A loop arginine, flanked by acidic side chains from the binder, stood out at this site on the 3'-phosphoesterase domain of Streptomyces DNA ligase D. The site also included other basic loop residues and a hydrophobic patch on the strands, and the minibinder met it with two helices. All structures here were computed, and the verdicts came from predictions of the interface, with no affinity measured.

Target sequence: MSSDGAQRFVVQIHDARRMHFDFRLEVDGVLRSWAVPRGPSDNPRDKRLAVPTDDHPLSYRTFEGVIPADEQGGGTVIVWDQGTYRPLGHAPDGSPLPFGESLERGHATFWLDGAKLHGEFALTRFRVGDEEVNPGPEAWLLIKANDRQAVRDRPGTPDPHHARSARSGRTLRQVALAEGRGEDVG

Starting binder, the first working design: SDLYDELNEEQKDVAEERFFSVKLLFNILNGGKSTPEQVKDLKDVIIDEIEDLGPKVKRALIQKMKEKYGDKIENASDAAKEVYYDVMEKFKNQ

## Design 1: D41N/D44Q

D41N/D44Q, in helix 2, gave a poorer predicted binder than the start. Both aspartates had formed salt bridges with target K47, whereas neither neutral amide held a steady contact. Giving up that attraction with nothing in its place probably caused the drop.

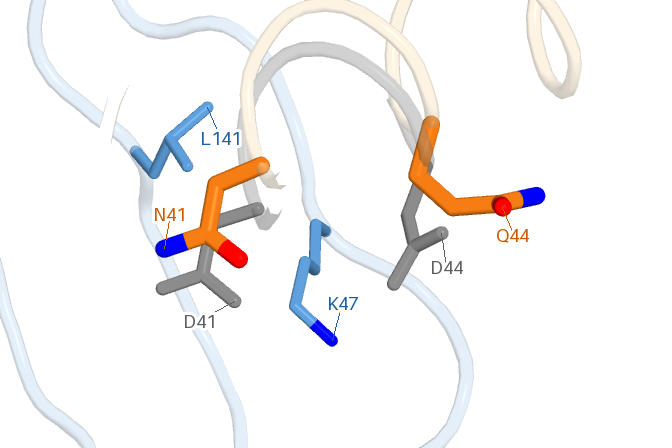
D41N/D44Q beside target K47 and L141, with old side chains in gray, new ones in orange and target residues in blue. The close-ups each come from a single predicted structure, whose polar contacts are dashed; some don't hold up in repeat predictions, and the text doesn't count them.

## Design 2: R18E/V45M

With R18E/V45M, one substitution in each interface helix, the design was a far poorer predicted binder. Binder R18 had rested against target R38 despite their shared charge, and binder V45 against target K47 and L141. The variant could not be placed reliably on the target, so there were no new contacts to interpret, and neither substitution could be blamed alone.

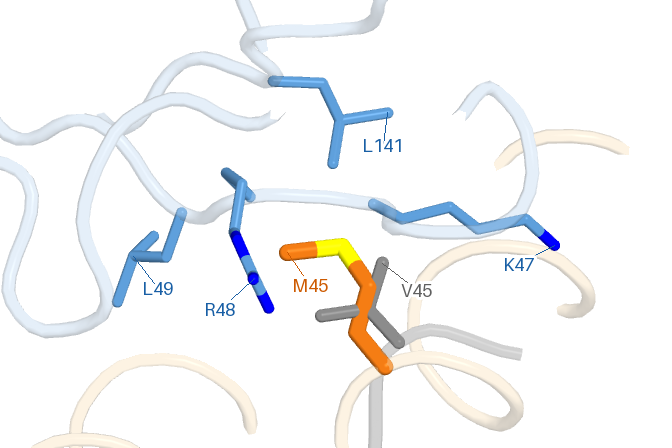
V45M with target K47, R48, L49 and L141.

## Design 3: L24F

The helix 1 substitution L24F made a poorer predicted binder. Leucine had touched target A139, and phenylalanine also reached target L49, V51, P137 and E138. However, binder I28 came away from target F126, which suggested that the larger ring made its contacts at the expense of its neighbor's fit.

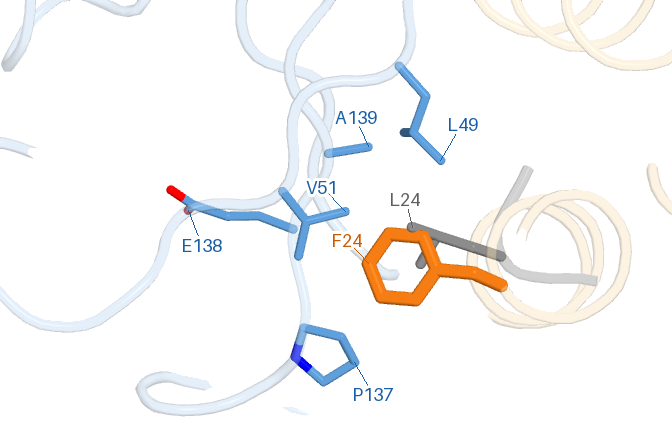
L24F among target L49, V51, P137, E138 and A139.

## Design 4: L42W

L42W, in helix 2, was a poorer predicted binder than the start. Tryptophan kept leucine's contact with target F126 and added target A139 and L141, while L141 exchanged binder V45 for D41 as a partner. The bulky indole may have disturbed the packing, leaving a charged side chain against a hydrophobic one.

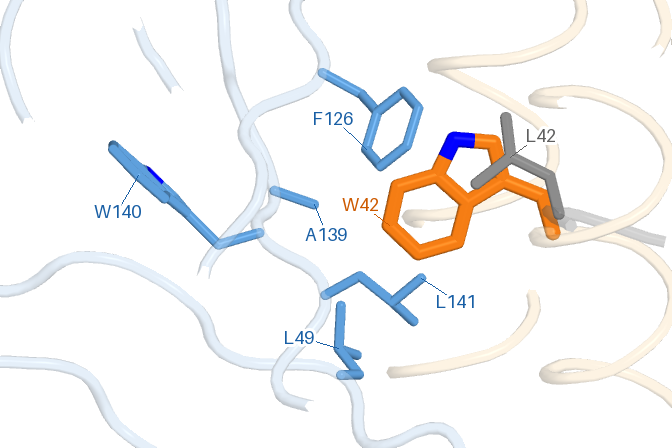
L42W with target L49, F126, A139, W140 and L141.

## Design 5: G31K

Placing G31K at the end of helix 1 left predicted binding about the same. Glycine had only grazed target V128 and G129, and lysine lay against V128. That added loop contact apparently counted for little, and the start remained the working design.

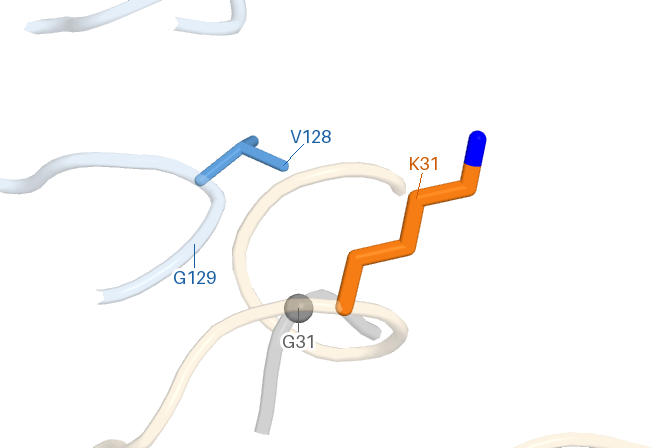
G31K next to target V128 and G129.

## Design 6: F20Q/V45A

F20Q/V45A, spanning helices 1 and 2, produced a better predicted binder and became the working design. Binder position 20 had no steady contact before or after, while the smaller alanine at 45 kept target K47 and lost target L141. Binder D44 gained packing against K47.

Other changes looked unfavorable. Binder E16 and D41 lost their salt bridges to target R18 and K47 respectively, binder E17 left target P37, and binder D48 approached the similarly charged target D46. The contacts did not explain the gain.

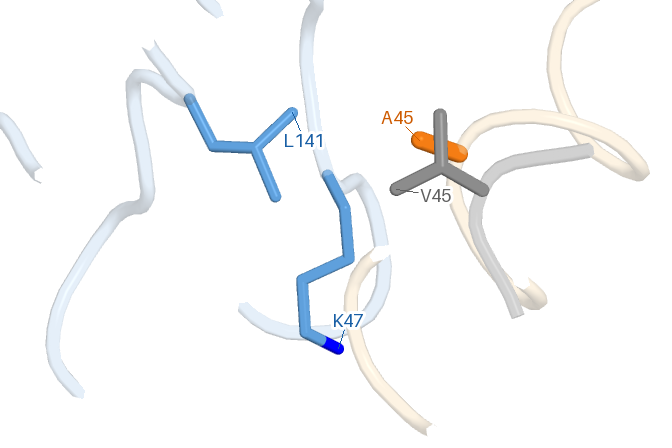
V45A beside target K47 and L141.

## Design 7: D41I

D41I, in helix 2, was neither a better nor a poorer predicted binder and was not kept. Aspartate had leaned on target K47, whereas isoleucine only skimmed target K47, F126, L141 and I143. Binder D44 also lost its salt bridge to K47, perhaps cancelling any benefit from a nonpolar side chain near the hydrophobic patch.

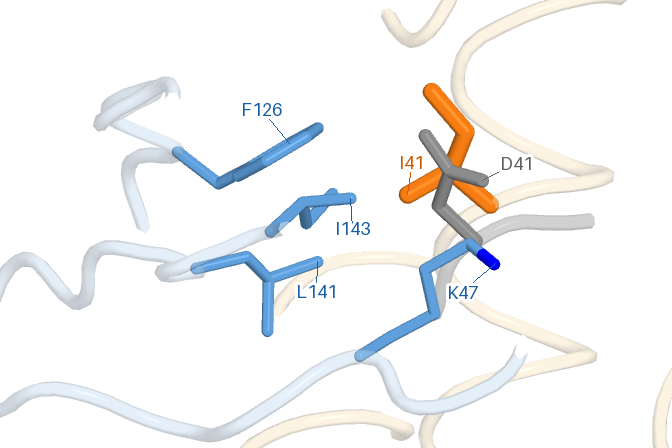
D41I with target K47, F126, L141 and I143.

## Design 8: R18G/D41F

Changing both helices with R18G/D41F yielded a poorer predicted binder. Phenylalanine lay against target K47 as aspartate had, and binder E17 regained target P37, but glycine gave up the arginine's contact with target R38. That loss, or glycine's tendency to destabilize helices, could have been responsible, although a cost from phenylalanine could not be excluded.

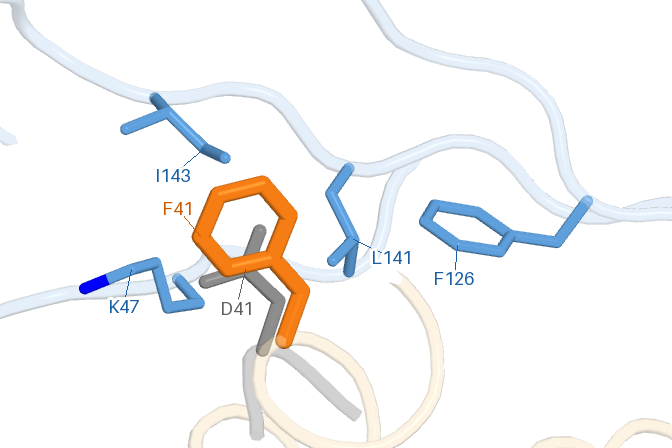
D41F near target K47, F126, L141 and I143.

## Design 9: R18E/Q38W/D41F

R18E/Q38W/D41F, again across both helices, was a far poorer predicted binder. The original side chains had met target R38, F126 and K47 respectively, and the variant had no dependable modelled placement. It shared R18E with design 2, which cast suspicion on that charge reversal, however attractive an acid beside target R38 might seem. R18E was never tested alone, though.

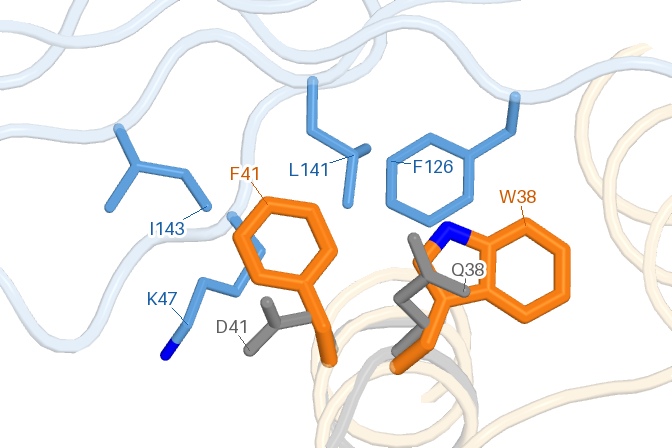
Q38W and D41F laid onto the earlier design's pose, with target K47, F126, L141 and I143.

## Design 10: Q20E

The single substitution Q20E, in helix 1, gave a better predicted binder and was carried forward. Glutamine had lacked a steady partner, but glutamate formed a salt bridge with target R18. Binder N27 also picked up target V128. Since the two side chains were similar in size, the added negative charge facing a basic loop was the likely reason.

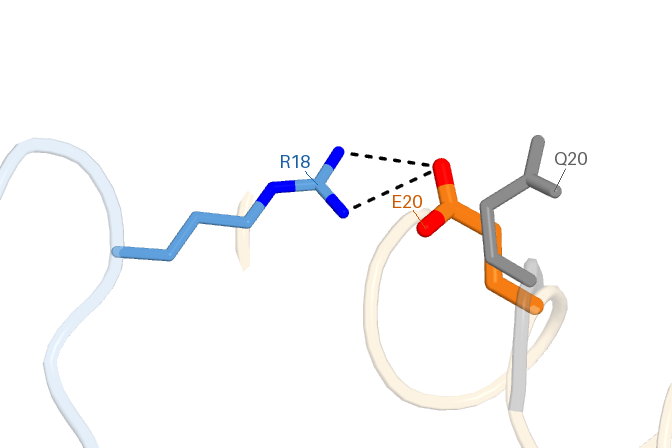
Q20E beside target R18.

## Design 11: D41M/D44E

D41M/D44E, in helix 2, made no appreciable difference to predicted binding and was set aside. Methionine settled against target F126 and L141, where aspartate had made only glancing contacts. Glutamate at 44 still touched target K47 but lacked the earlier salt bridge. Binder A45 lost K47 too, while binder K40 no longer sat close to its like charge. The gains and losses plausibly balanced.

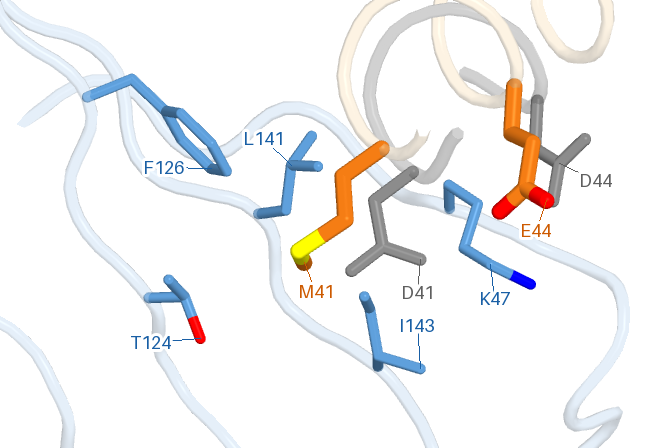
D41M/D44E with target K47, T124, F126, L141 and I143.

## Design 12: G32A/D41L

G32A/D41L, in the connecting loop and helix 2, was a better predicted binder and took over as the working design. Alanine brushed target R127 and V128, where glycine had no steady contact. Leucine turned the aspartate's marginal contacts into packing against target K47 and F126.

Binder N27 lost target V128 and binder D44 lost its K47 salt bridge, while binder K40 no longer crowded that lysine. Leucine may have suited both the aromatic ring and the lysine's hydrocarbon stem, but its effect was not separated from that of G32A.

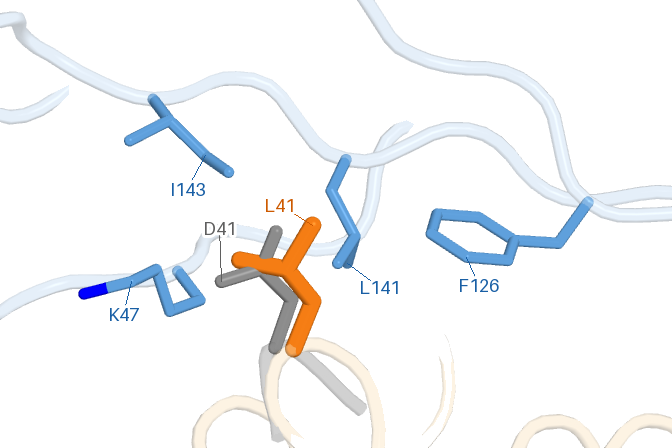
D41L among target K47, F126, L141 and I143.

## Design 13: E17L/R18T

The helix 1 pair E17L/R18T came out level in predicted binding and was not retained. Leucine rested on target R18, which glutamate had only grazed, and binder L25, N27 and A45 gained target L49, P137 and K47 respectively. Unlike arginine, threonine scarcely reached target R38, which also lost a backbone hydrogen bond with binder D48 and a salt bridge with binder D52. Those losses may have offset the new packing.

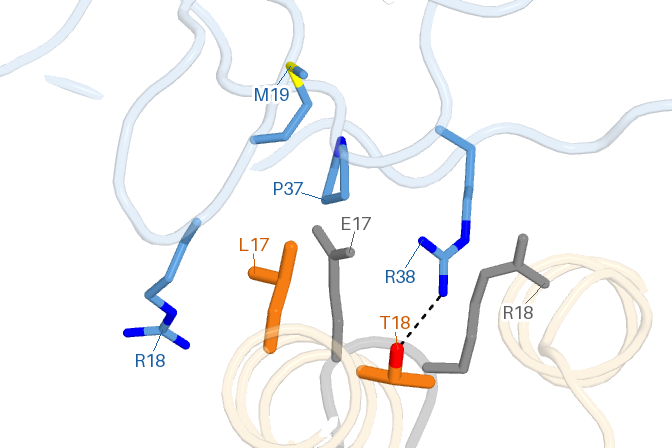
E17L/R18T with target R18, M19, P37 and R38.

## Design 14: E17F

On its own, E17F in helix 1 gave a comparable predicted binder, leaving the working design unchanged. Glutamate had lightly touched target R18, M19 and P37, and phenylalanine sat more fully against R18 and P37. Arginine and proline both offered reasonable surfaces for an aromatic ring, but that brought no clear advantage.

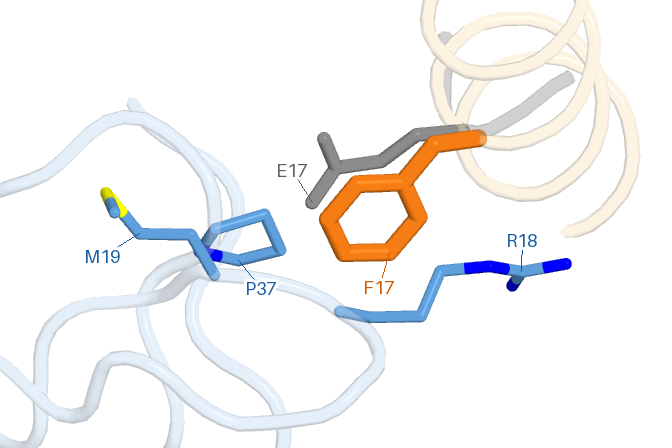
E17F beside target R18, M19 and P37.

## Design 15: E17F/S34L/E49Q

Combining E17F/S34L/E49Q, in helix 1, the loop and helix 2, made a better predicted binder, and all three were kept. Phenylalanine now reached target H20 as well as R18 and P37. Leucine at 34 just reached target F126, where serine had no steady partner. Glutamine lay against target L49, which glutamate had only skimmed.

Binder D13, L25 and D48 gained packing with target R17, L49 and R38 respectively, though binder L24 lost L49. Because E17F alone had been neutral, the gain seemed to need at least one of the other substitutions, perhaps through removing a charge beside target L49.

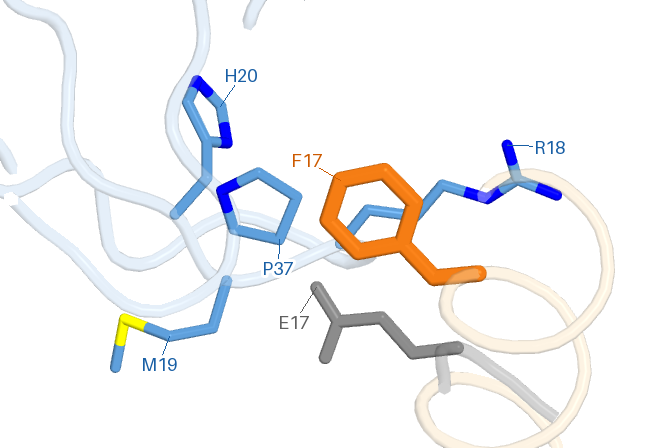
E17F with target R18, M19, H20 and P37.

## Design 16: F17Q/I28Y

F17Q/I28Y, both in helix 1, resulted in a far poorer predicted binder. Glutamine kept target R18 and hydrogen-bonded to the backbone of target M19, but gave up H20 and P37. Isoleucine had nestled against target F126, P137, E138 and A139. Tyrosine extended to target R127 and V128 and hydrogen-bonded to the backbone of F126, P137 and A139.

Elsewhere, binder D13 lost target R17, and binder E51 lost its salt bridge with target R38. The new hydrogen bonds may not have repaid the cost of burying polar groups, though the two substitutions were not separated.

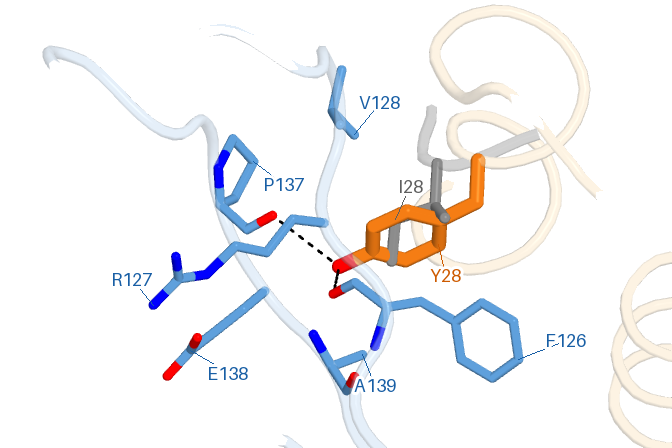
I28Y among target F126, R127, V128, P137, E138 and A139.

## Design 17: E16D/A45I

After E16D/A45I, one in each helix, predicted binding was essentially unchanged, and the pair was dropped. The shorter aspartate hardly reached target R18, with which glutamate had formed a salt bridge. Isoleucine kept alanine's contact with target L141 and added target K47 and L49, while binder L41 gained L141 and binder D48 gained K47. Extra packing may have compensated for the lost ion pair.

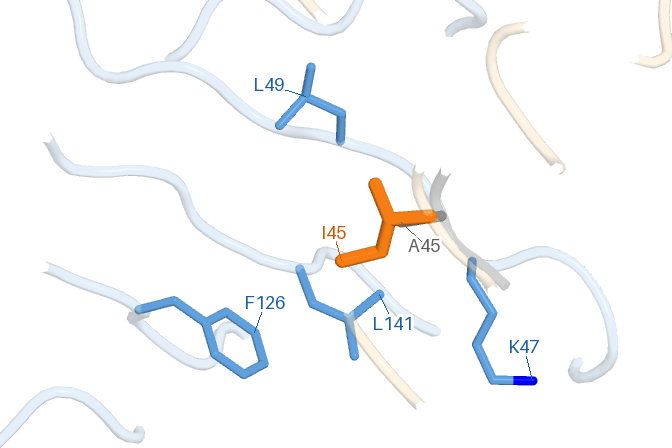
A45I with target K47, L49, F126 and L141.

## Design 18: E16T/Q49W

The design carrying E16T/Q49W, in helices 1 and 2, was a far poorer predicted binder. Threonine lost the salt bridge to target R18, and binder D13 took up that arginine while leaving target R17. Tryptophan kept target L49 and added target P37, but binder F17 lost target H20. The indole may have crowded the phenylalanine, although the missing glutamate could also have contributed.

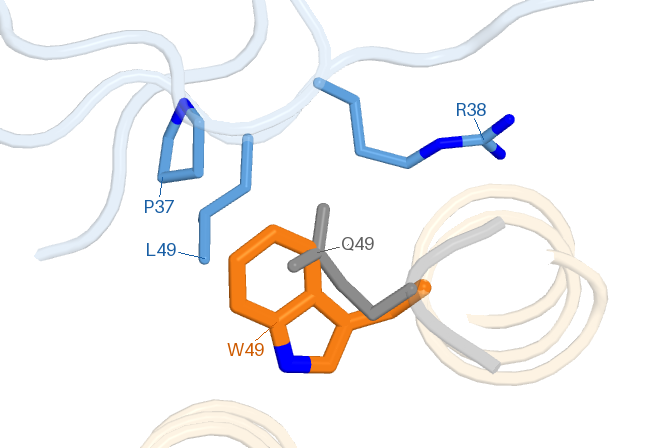
Q49W beside target P37, R38 and L49.

## What the predictions favored

Design 15 was the best overall and a far better predicted binder than the start, differing from it by E17F/F20E/G32A/S34L/D41L/V45A/E49Q.

Its sequence: SDLYDELNEEQKDVAEFRFESVKLLFNILNGAKLTPEQVKLLKDAIIDQIEDLGPKVKRALIQKMKEKYGDKIENASDAAKEVYYDVMEKFKNQ

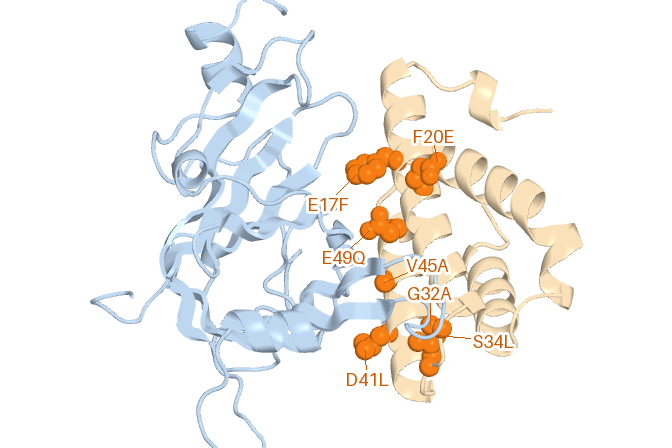
The whole final complex, with the target in pale blue, the binder in pale orange and side chains that differ from the start as orange spheres.

The predictions favored acids facing the target's arginines. In the confidently modelled final interface, binder D48, E51 and D52 paired with target R38, and binder E16 with target R18. Glutamate also outperformed glutamine at binder position 20, although its salt bridge was not among the final contacts.

Over the target's hydrophobic patch, they favored moderately sized aliphatic side chains, namely binder L24, L25, I28 and L42, with L41 against target K47. Alanine served at binder position 45, and isoleucine was tolerated alongside E16D. Binder F17 against target R18, H20 and P37, and neutral Q49 against target L49, were favored as part of a combination.

The predictions argued against large aromatics at binder positions 24 and 42, and against removing both acids at 41 and 44 without replacement contacts. I28Y, Q49W, F17Q, E16T and glutamate or glycine at binder position 18 also looked best avoided, though each was tested only alongside other substitutions.